Scientist: The target is low-specificity L-threonine aldolase, with this sequence: MQWLDVRSDTVTQPTPAMREAMFAAVVGDDVYGDDPTVAELEALGARMLGKEAALFVPTGNFGNQLALLTHCRRGDEVILGDDCHIVWHETGGAAVIAGVQLRTIESELGVLDPRAIEARIRVGEDIHFPRTGLICLENAHSNGRVIPLDVMAETRRVADRHSVPVHLDGARVFNAATHLGCDVREITQYADSVMCCLSKGLAAPVGSLLAGSRDFIARARRGRKLMGGGMRQAGVIAAPGIVALRQMSGRLAEDHANARALAARLAALPGVWLDEASVQINMVWFRLADSVDVTALMDALADAGVKANPPEDGWMRVVTHWQVSAADVERLADVFEAALTDRA

The starting design is a 94-residue minibinder: SLRFMSRYFLKKMREQLRKSYLAAKEKFKGDPEIVALLARLLELAEQLAVANAEEIKRISAEARAIIKELSGVKDKLIAKILGTVEIIVKDHEQ

A model of the two together, with the target as the first chain:
């Protein structure tokens, strides 16, 4: 059975070109610097992200924790949004790996007010204060929000005034650039380090990149070894990452258009609340009224061959990617409409 | 968890509800009882934004009674208004 899987863009299968690239990959021992495919991916990623160097890491989680470890001293404070991935989905790794404490800001759907960031930076010589070691941003956010460029720029100015580095969790940074209609470097110029995932909407099977200055990446490479992420012959999984950057980063607008088309259909349905203006990337978040029979809805989706996560606290997300066509979106919307209209 | 979504979107929900009410007021201008009930629902949703725990209980009970009264009206715009109020009430009760 061929499922229409809209749970996430992490479910994507590698493309045929990626499978061919994996098979043909020239590999070596990357500990010696002998894997030419990893080296190619790292050089390409650095150029595309506008950084001097990049490092291939197993996961986005790994890349974020490595950035914390590399930027910070133990006991440092990290300023970030209360809803971001580092806070919620990294298993308390900030405390365990880097030994830092997280100082959260209430976000507006993933966007941090730069004035609130500045107010939290520790200034002065008070012996009670930890050092503010890092500001973390997430763009695009897993809630689908893209940070406006002027907010990124103001955050950079705040960071520069206080000599605090900026790390960008850019797991979906190419989606953010696509939404803004800009080169990704127009976003990444505002961060000292950037993590991006190859294995979400870009559809590589494995891996992420951490990018920054040559000095930062040299220090991060040692941290990657400490964390057990230095892989030998990883060129086999780096090869599809090269394809992901070259071939998939340029087609994300199709996924975004499909998400908007789905959102328009869902917004019209009884028992669905949805802000169409909030749909900026390949994600549609919507709220179901309590009168909706969730069990019946999920059964209808499964009967139609759709994998979707059930609502949580009444909120549901549908994600588009390269394996979700415009025709699939129309069929998916028809299933929702039949299930929800019959009950209204 | 996803409670952050409600934090941001409750204001948007009220804004959308106001727009939907204005459209429904025009559509149902020949039925002042329906318009009055919809106007009361909007007022209750606005009151929830500043309500204390005891007020939330009272407002929620009144809103649900009106939703039940209007549930028999077969109209997509009314169903959308009722669903949105239902969500706003639920989010404030938690």

Where does it sit?

Colleague: Its first and fourth helices lie against a surface made mostly of loops, with exposed tryptophans and several acidic residues. All structures and binding outcomes here are computed predictions, not measurements.

Scientist: Take each mutant against the working design, the best so far. Is p.Phe4Met harmful or helpful?

Colleague: Neither, by prediction. In the binder's first helix, Phe4 rests against target Asp82, Asp83 and Trp88. Methionine keeps only the aspartates, suggesting that the Trp88 contact is dispensable. Phe4 stays.

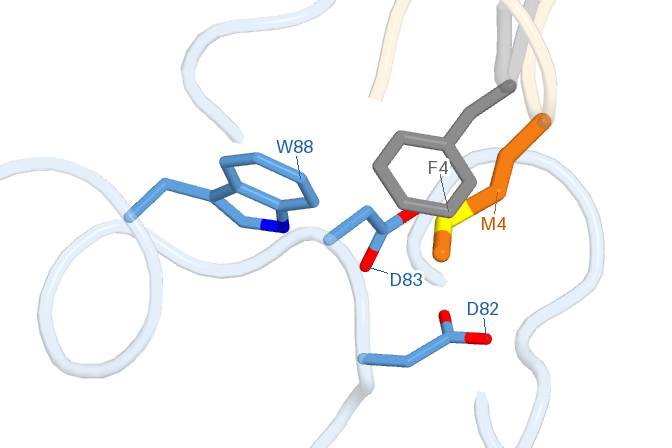
The p.Phe4Met substitution, with the old side chain gray, the new one orange, and target Asp82, Asp83 and Trp88 blue. These views use one predicted model apiece and draw its polar contacts as dashes; some don't hold up in repeat predictions, and the text doesn't count them.

Scientist: Is the effect of p.Phe9Leu on affinity positive, negative, or null?

Colleague: Negative, in the model. Phe9, also in the first helix, touches target Leu109, Trp273, Asp275, Ser278 and Trp315. Leucine misses Asp275 and Ser278, probably because it fills less space than the ring.

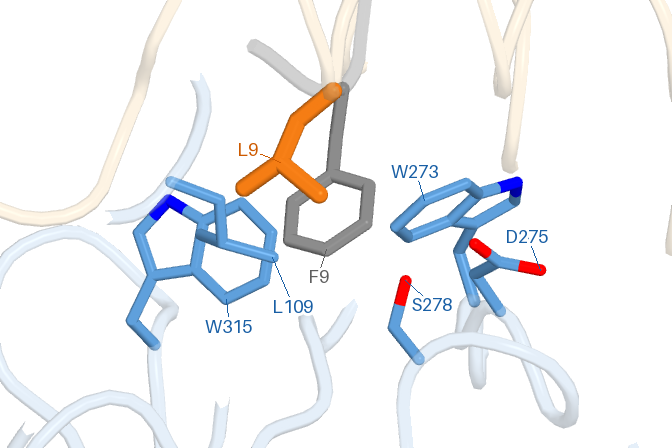
The p.Phe9Leu substitution beside target Leu109, Trp273, Asp275, Ser278 and Trp315.

Scientist: Gain, loss or no change from p.Phe9Pro?

Colleague: A large predicted loss. Of the ring's partners, proline retains only target Leu109. Lacking a backbone amide hydrogen, it may also disturb the helix.

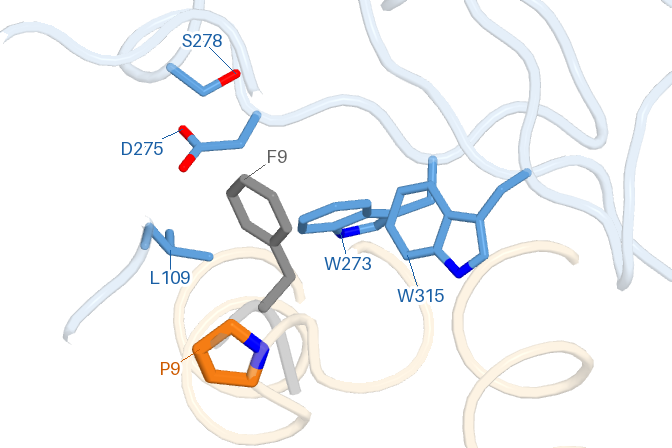
The p.Phe9Pro substitution beside target Leu109, Trp273 and Trp315.

Scientist: Could p.Phe4Ile give the binder a tighter hold?

Colleague: No, the predicted hold stays similar. Like methionine, isoleucine gives up target Trp88 and lies against Asp82 and Asp83 without complementing their charge. The working design is unchanged.

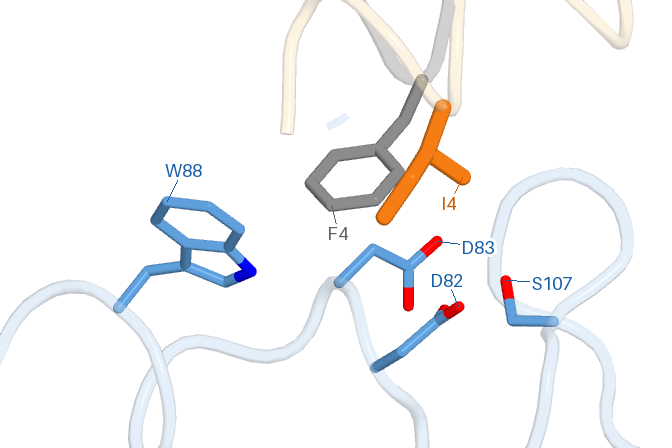
The p.Phe4Ile substitution with target Asp82, Asp83, Trp88 and Ser107.

Scientist: Is p.Phe4Lys harmful or helpful?

Colleague: Helpful, the prediction says. Lysine replaces the ring's packing with salt bridges to target Asp82 and Asp83 and hydrogen bonds to Ser107, including its backbone. Binder Arg7 loses contacts in the same area, but a positive charge at position 4 seems to suit this acidic loop better than a hydrophobic group. Lys4 joins the working design.

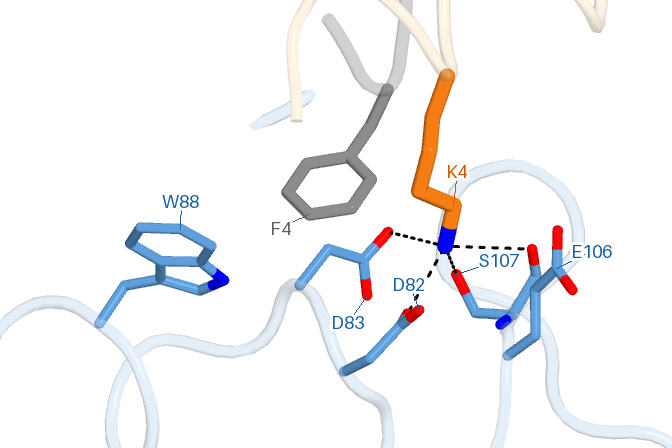
The p.Phe4Lys substitution with target Asp82, Asp83, Trp88, Glu106 and Ser107.

Scientist: Is the effect of p.Met13Trp positive, negative, or null?

Colleague: Null, as modelled. Further along the first helix, Met13 touches target Trp273, and tryptophan adds Leu274 and Trp315. However, binder Phe9 and Lys12 lose their contact with target Trp273, so the changes may cancel. Met13 stays.

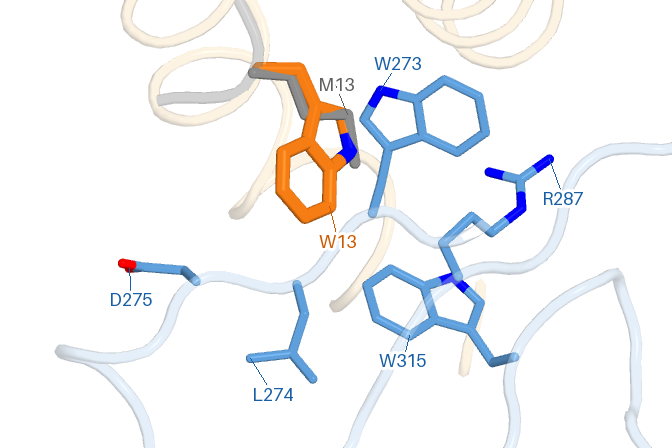
The p.Met13Trp substitution near target Trp273, Leu274 and Trp315.

Scientist: Gain, loss or no change from p.Ser6Pro?

Colleague: A large loss is predicted. Binder Ser6 hydrogen-bonds to target Arg287 and Trp315, whereas proline merely leans on Trp315. The missing hydroxyl and strain in the first helix could both contribute.

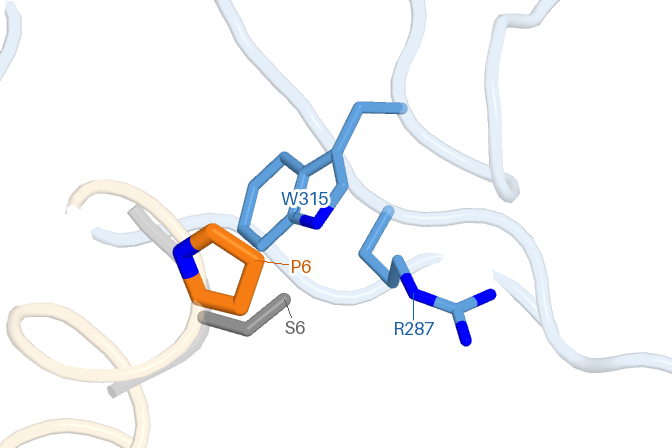
The p.Ser6Pro substitution beside target Arg287 and Trp315.

Scientist: Could p.Met5Leu tighten the hold?

Colleague: No, a looser hold is expected. Both side chains reach from the first helix to target Leu109, Trp285 and Trp315, so the contacts don't explain it. Perhaps flexible methionine fits there better than branched leucine.

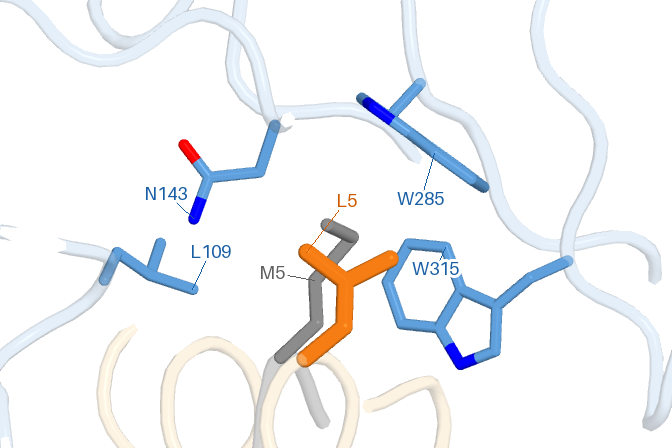
The p.Met5Leu substitution among target Leu109, Asn143, Trp285 and Trp315.

Scientist: Is p.Phe9Val harmful or helpful?

Colleague: Harmful, by prediction. Valine keeps target Trp273 and Trp315 but loses Leu109, Asp275 and Ser278. The binder also shifts, its Leu2 leaving target Trp285, Glu312 and Trp315, which suggests that the ring helps seat the helix.

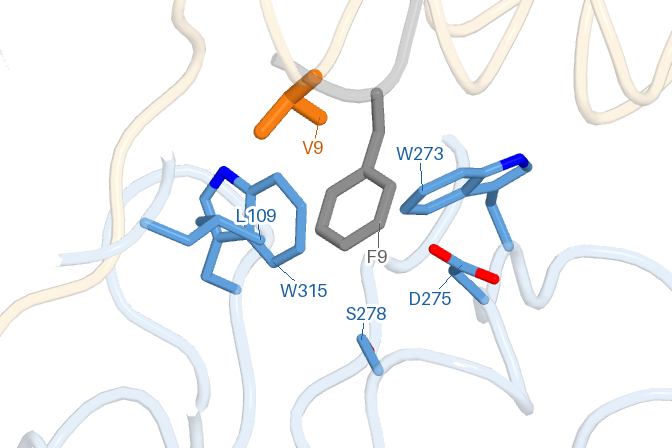
The p.Phe9Val substitution with target Leu109, Trp273, Asp275, Ser278 and Trp315.

Scientist: And p.Phe9Met: positive, negative, or null?

Colleague: Strongly negative in the model. Methionine retains target Leu109 and both tryptophans but, like the other replacements, misses Asp275 and Ser278. Hydrophobicity alone seems insufficient. Binder Lys4 and Ser6 also lose polar contacts, though methionine's own contacts don't explain why its penalty exceeds leucine's.

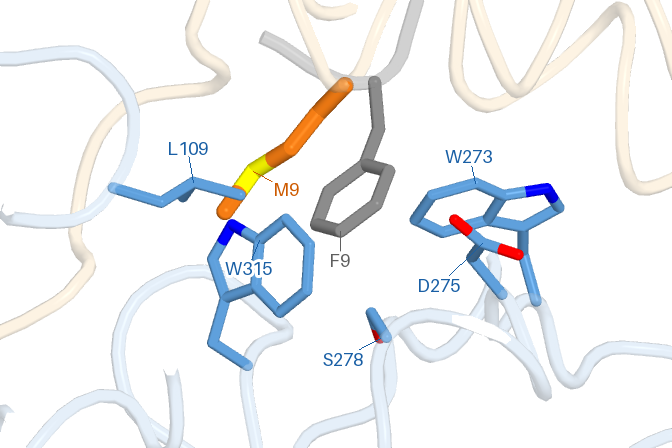
The p.Phe9Met substitution near target Leu109, Trp273, Asp275, Ser278 and Trp315.

Scientist: Gain, loss or no change from p.Lys76Arg?

Colleague: A predicted gain. In the binder's fourth helix, Lys76 has no lasting contact with the target, while arginine forms a salt bridge with target Glu337. The charge is the same, so arginine's longer reach and broad guanidinium group probably matter. Arg76 is carried forward.

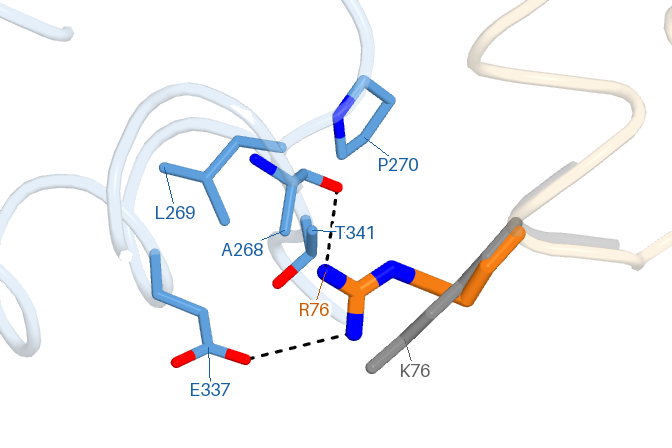
The p.Lys76Arg substitution near target Pro270, Glu337 and Thr341.

Scientist: Could p.Tyr8Phe give a tighter hold?

Colleague: No, the computed hold is much the same. Either ring lies against target Glu108 and Leu109, so the hydroxyl apparently adds little at this first-helix position. Tyr8 stays.

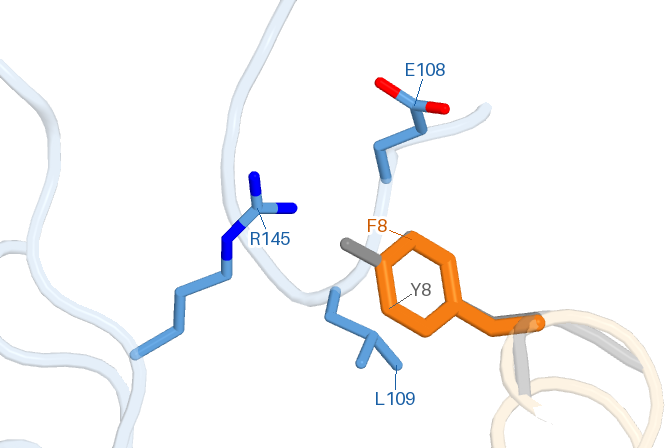
The p.Tyr8Phe substitution beside target Glu108, Leu109 and Arg145.

Scientist: With Arg76 in the working design, is p.Met5Leu harmful or helpful?

Colleague: Harmful again, as modelled. Leucine keeps target Trp285 and Trp315 but this time loses Leu109, consistent with methionine having the better shape.

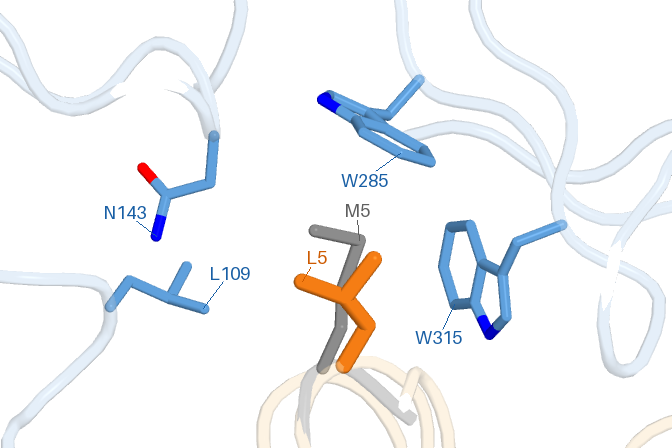
The p.Met5Leu substitution with target Leu109, Asn143, Trp285 and Trp315.

Scientist: Is the effect of p.Glu86Tyr positive, negative, or null?

Colleague: Strongly negative, by prediction. From the binder's fourth helix, Glu86 touches target Ala289 and hydrogen-bonds to the backbone of Asp290 and Ser291 and to the Ser291 side chain. Tyrosine only rests against Asp290. A bulky ring probably cannot reproduce the carboxylate's grip on this loop.

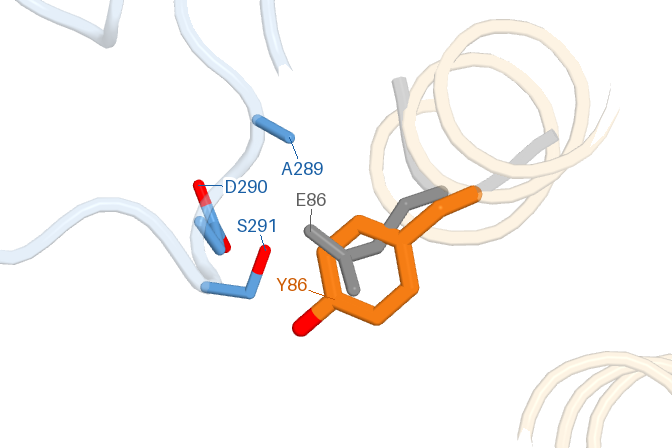
The p.Glu86Tyr substitution beside target Ala289, Asp290 and Ser291.

Scientist: Gain, loss or no change from p.Thr84Asp?

Colleague: A gain in predicted binding. Thr84, in the binder's fourth helix, only grazes target Trp273, and aspartate just brushes Val272 and Trp273. Binder Ala79 now meets target Pro270, while binder Lys80 loses a hydrogen bond to the backbone of target Leu269. These contacts offer no clear explanation. Asp84 enters the working design.

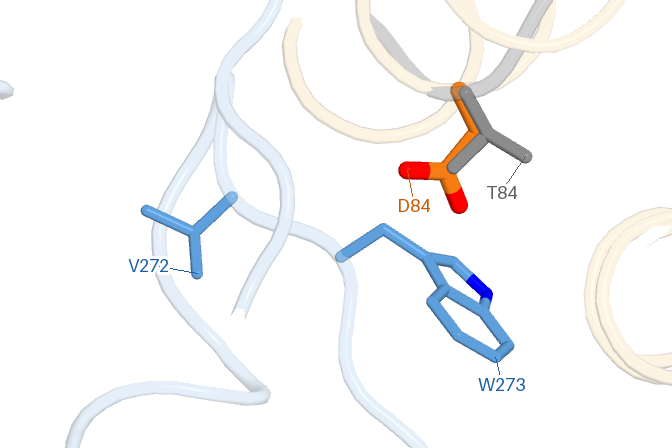
The p.Thr84Asp substitution near target Val272 and Trp273.

Scientist: Could p.Ser6Val tighten the hold?

Colleague: No, the predicted hold is far looser. Valine trades serine's hydrogen bond to target Trp315 for simple packing, and binder Lys4, Met5 and Phe9 change partners. As with proline, a bulkier, nonpolar residue seems to fit poorly. The hydrogen bond may not be the whole reason, since it also disappears in p.Phe4Ile without a predicted penalty.

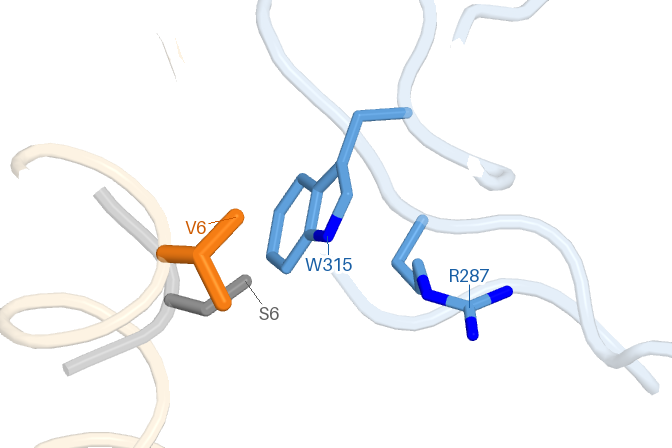
The p.Ser6Val substitution beside target Arg287 and Trp315.

Scientist: Which design ranks best overall?

Colleague: The one carrying p.Phe4Lys/p.Lys76Arg/p.Thr84Asp, which has a confidently modelled interface and is predicted to bind far better than the start: SLRKMSRYFLKKMREQLRKSYLAAKEKFKGDPEIVALLARLLELAEQLAVANAEEIKRISAEARAIIKELSGVKDRLIAKILGDVEIIVKDHEQ

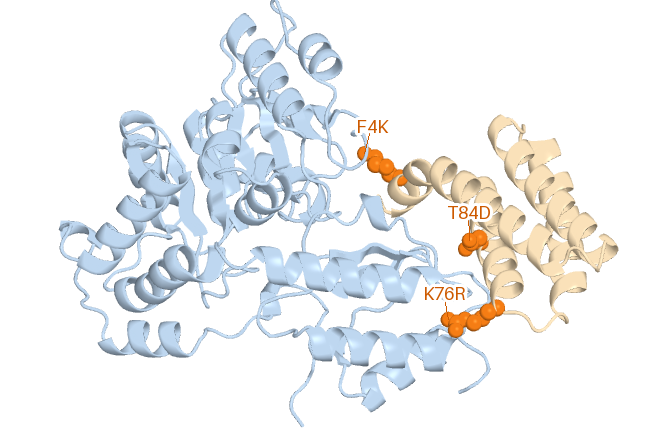
The whole final complex, with the target pale blue, the binder pale orange, and the side chains that differ from the start as orange spheres.

Scientist: What does this target want from a binder?

Colleague: The predictions favor a closely fitted hydrophobic center with polar contacts around it. On the binder's first helix, that means an aromatic Phe9 against target Leu109, Trp273 and Trp315, a flexible Met5 against target Trp285 and Trp315, and a small, polar Ser6. Binder position 4 does best with lysine facing target Asp82 and Asp83.

On the fourth helix, they favor Arg76 reaching target Glu337, Glu86 hydrogen-bonding to the target loop at Ser291, and, for unclear reasons, aspartate at 84. Extra bulk at binder position 13 or removing the hydroxyl at 8 makes little predicted difference. The substitutions to avoid are nonaromatic residues at 9, leucine at 5, proline or valine at 6, and tyrosine at 86.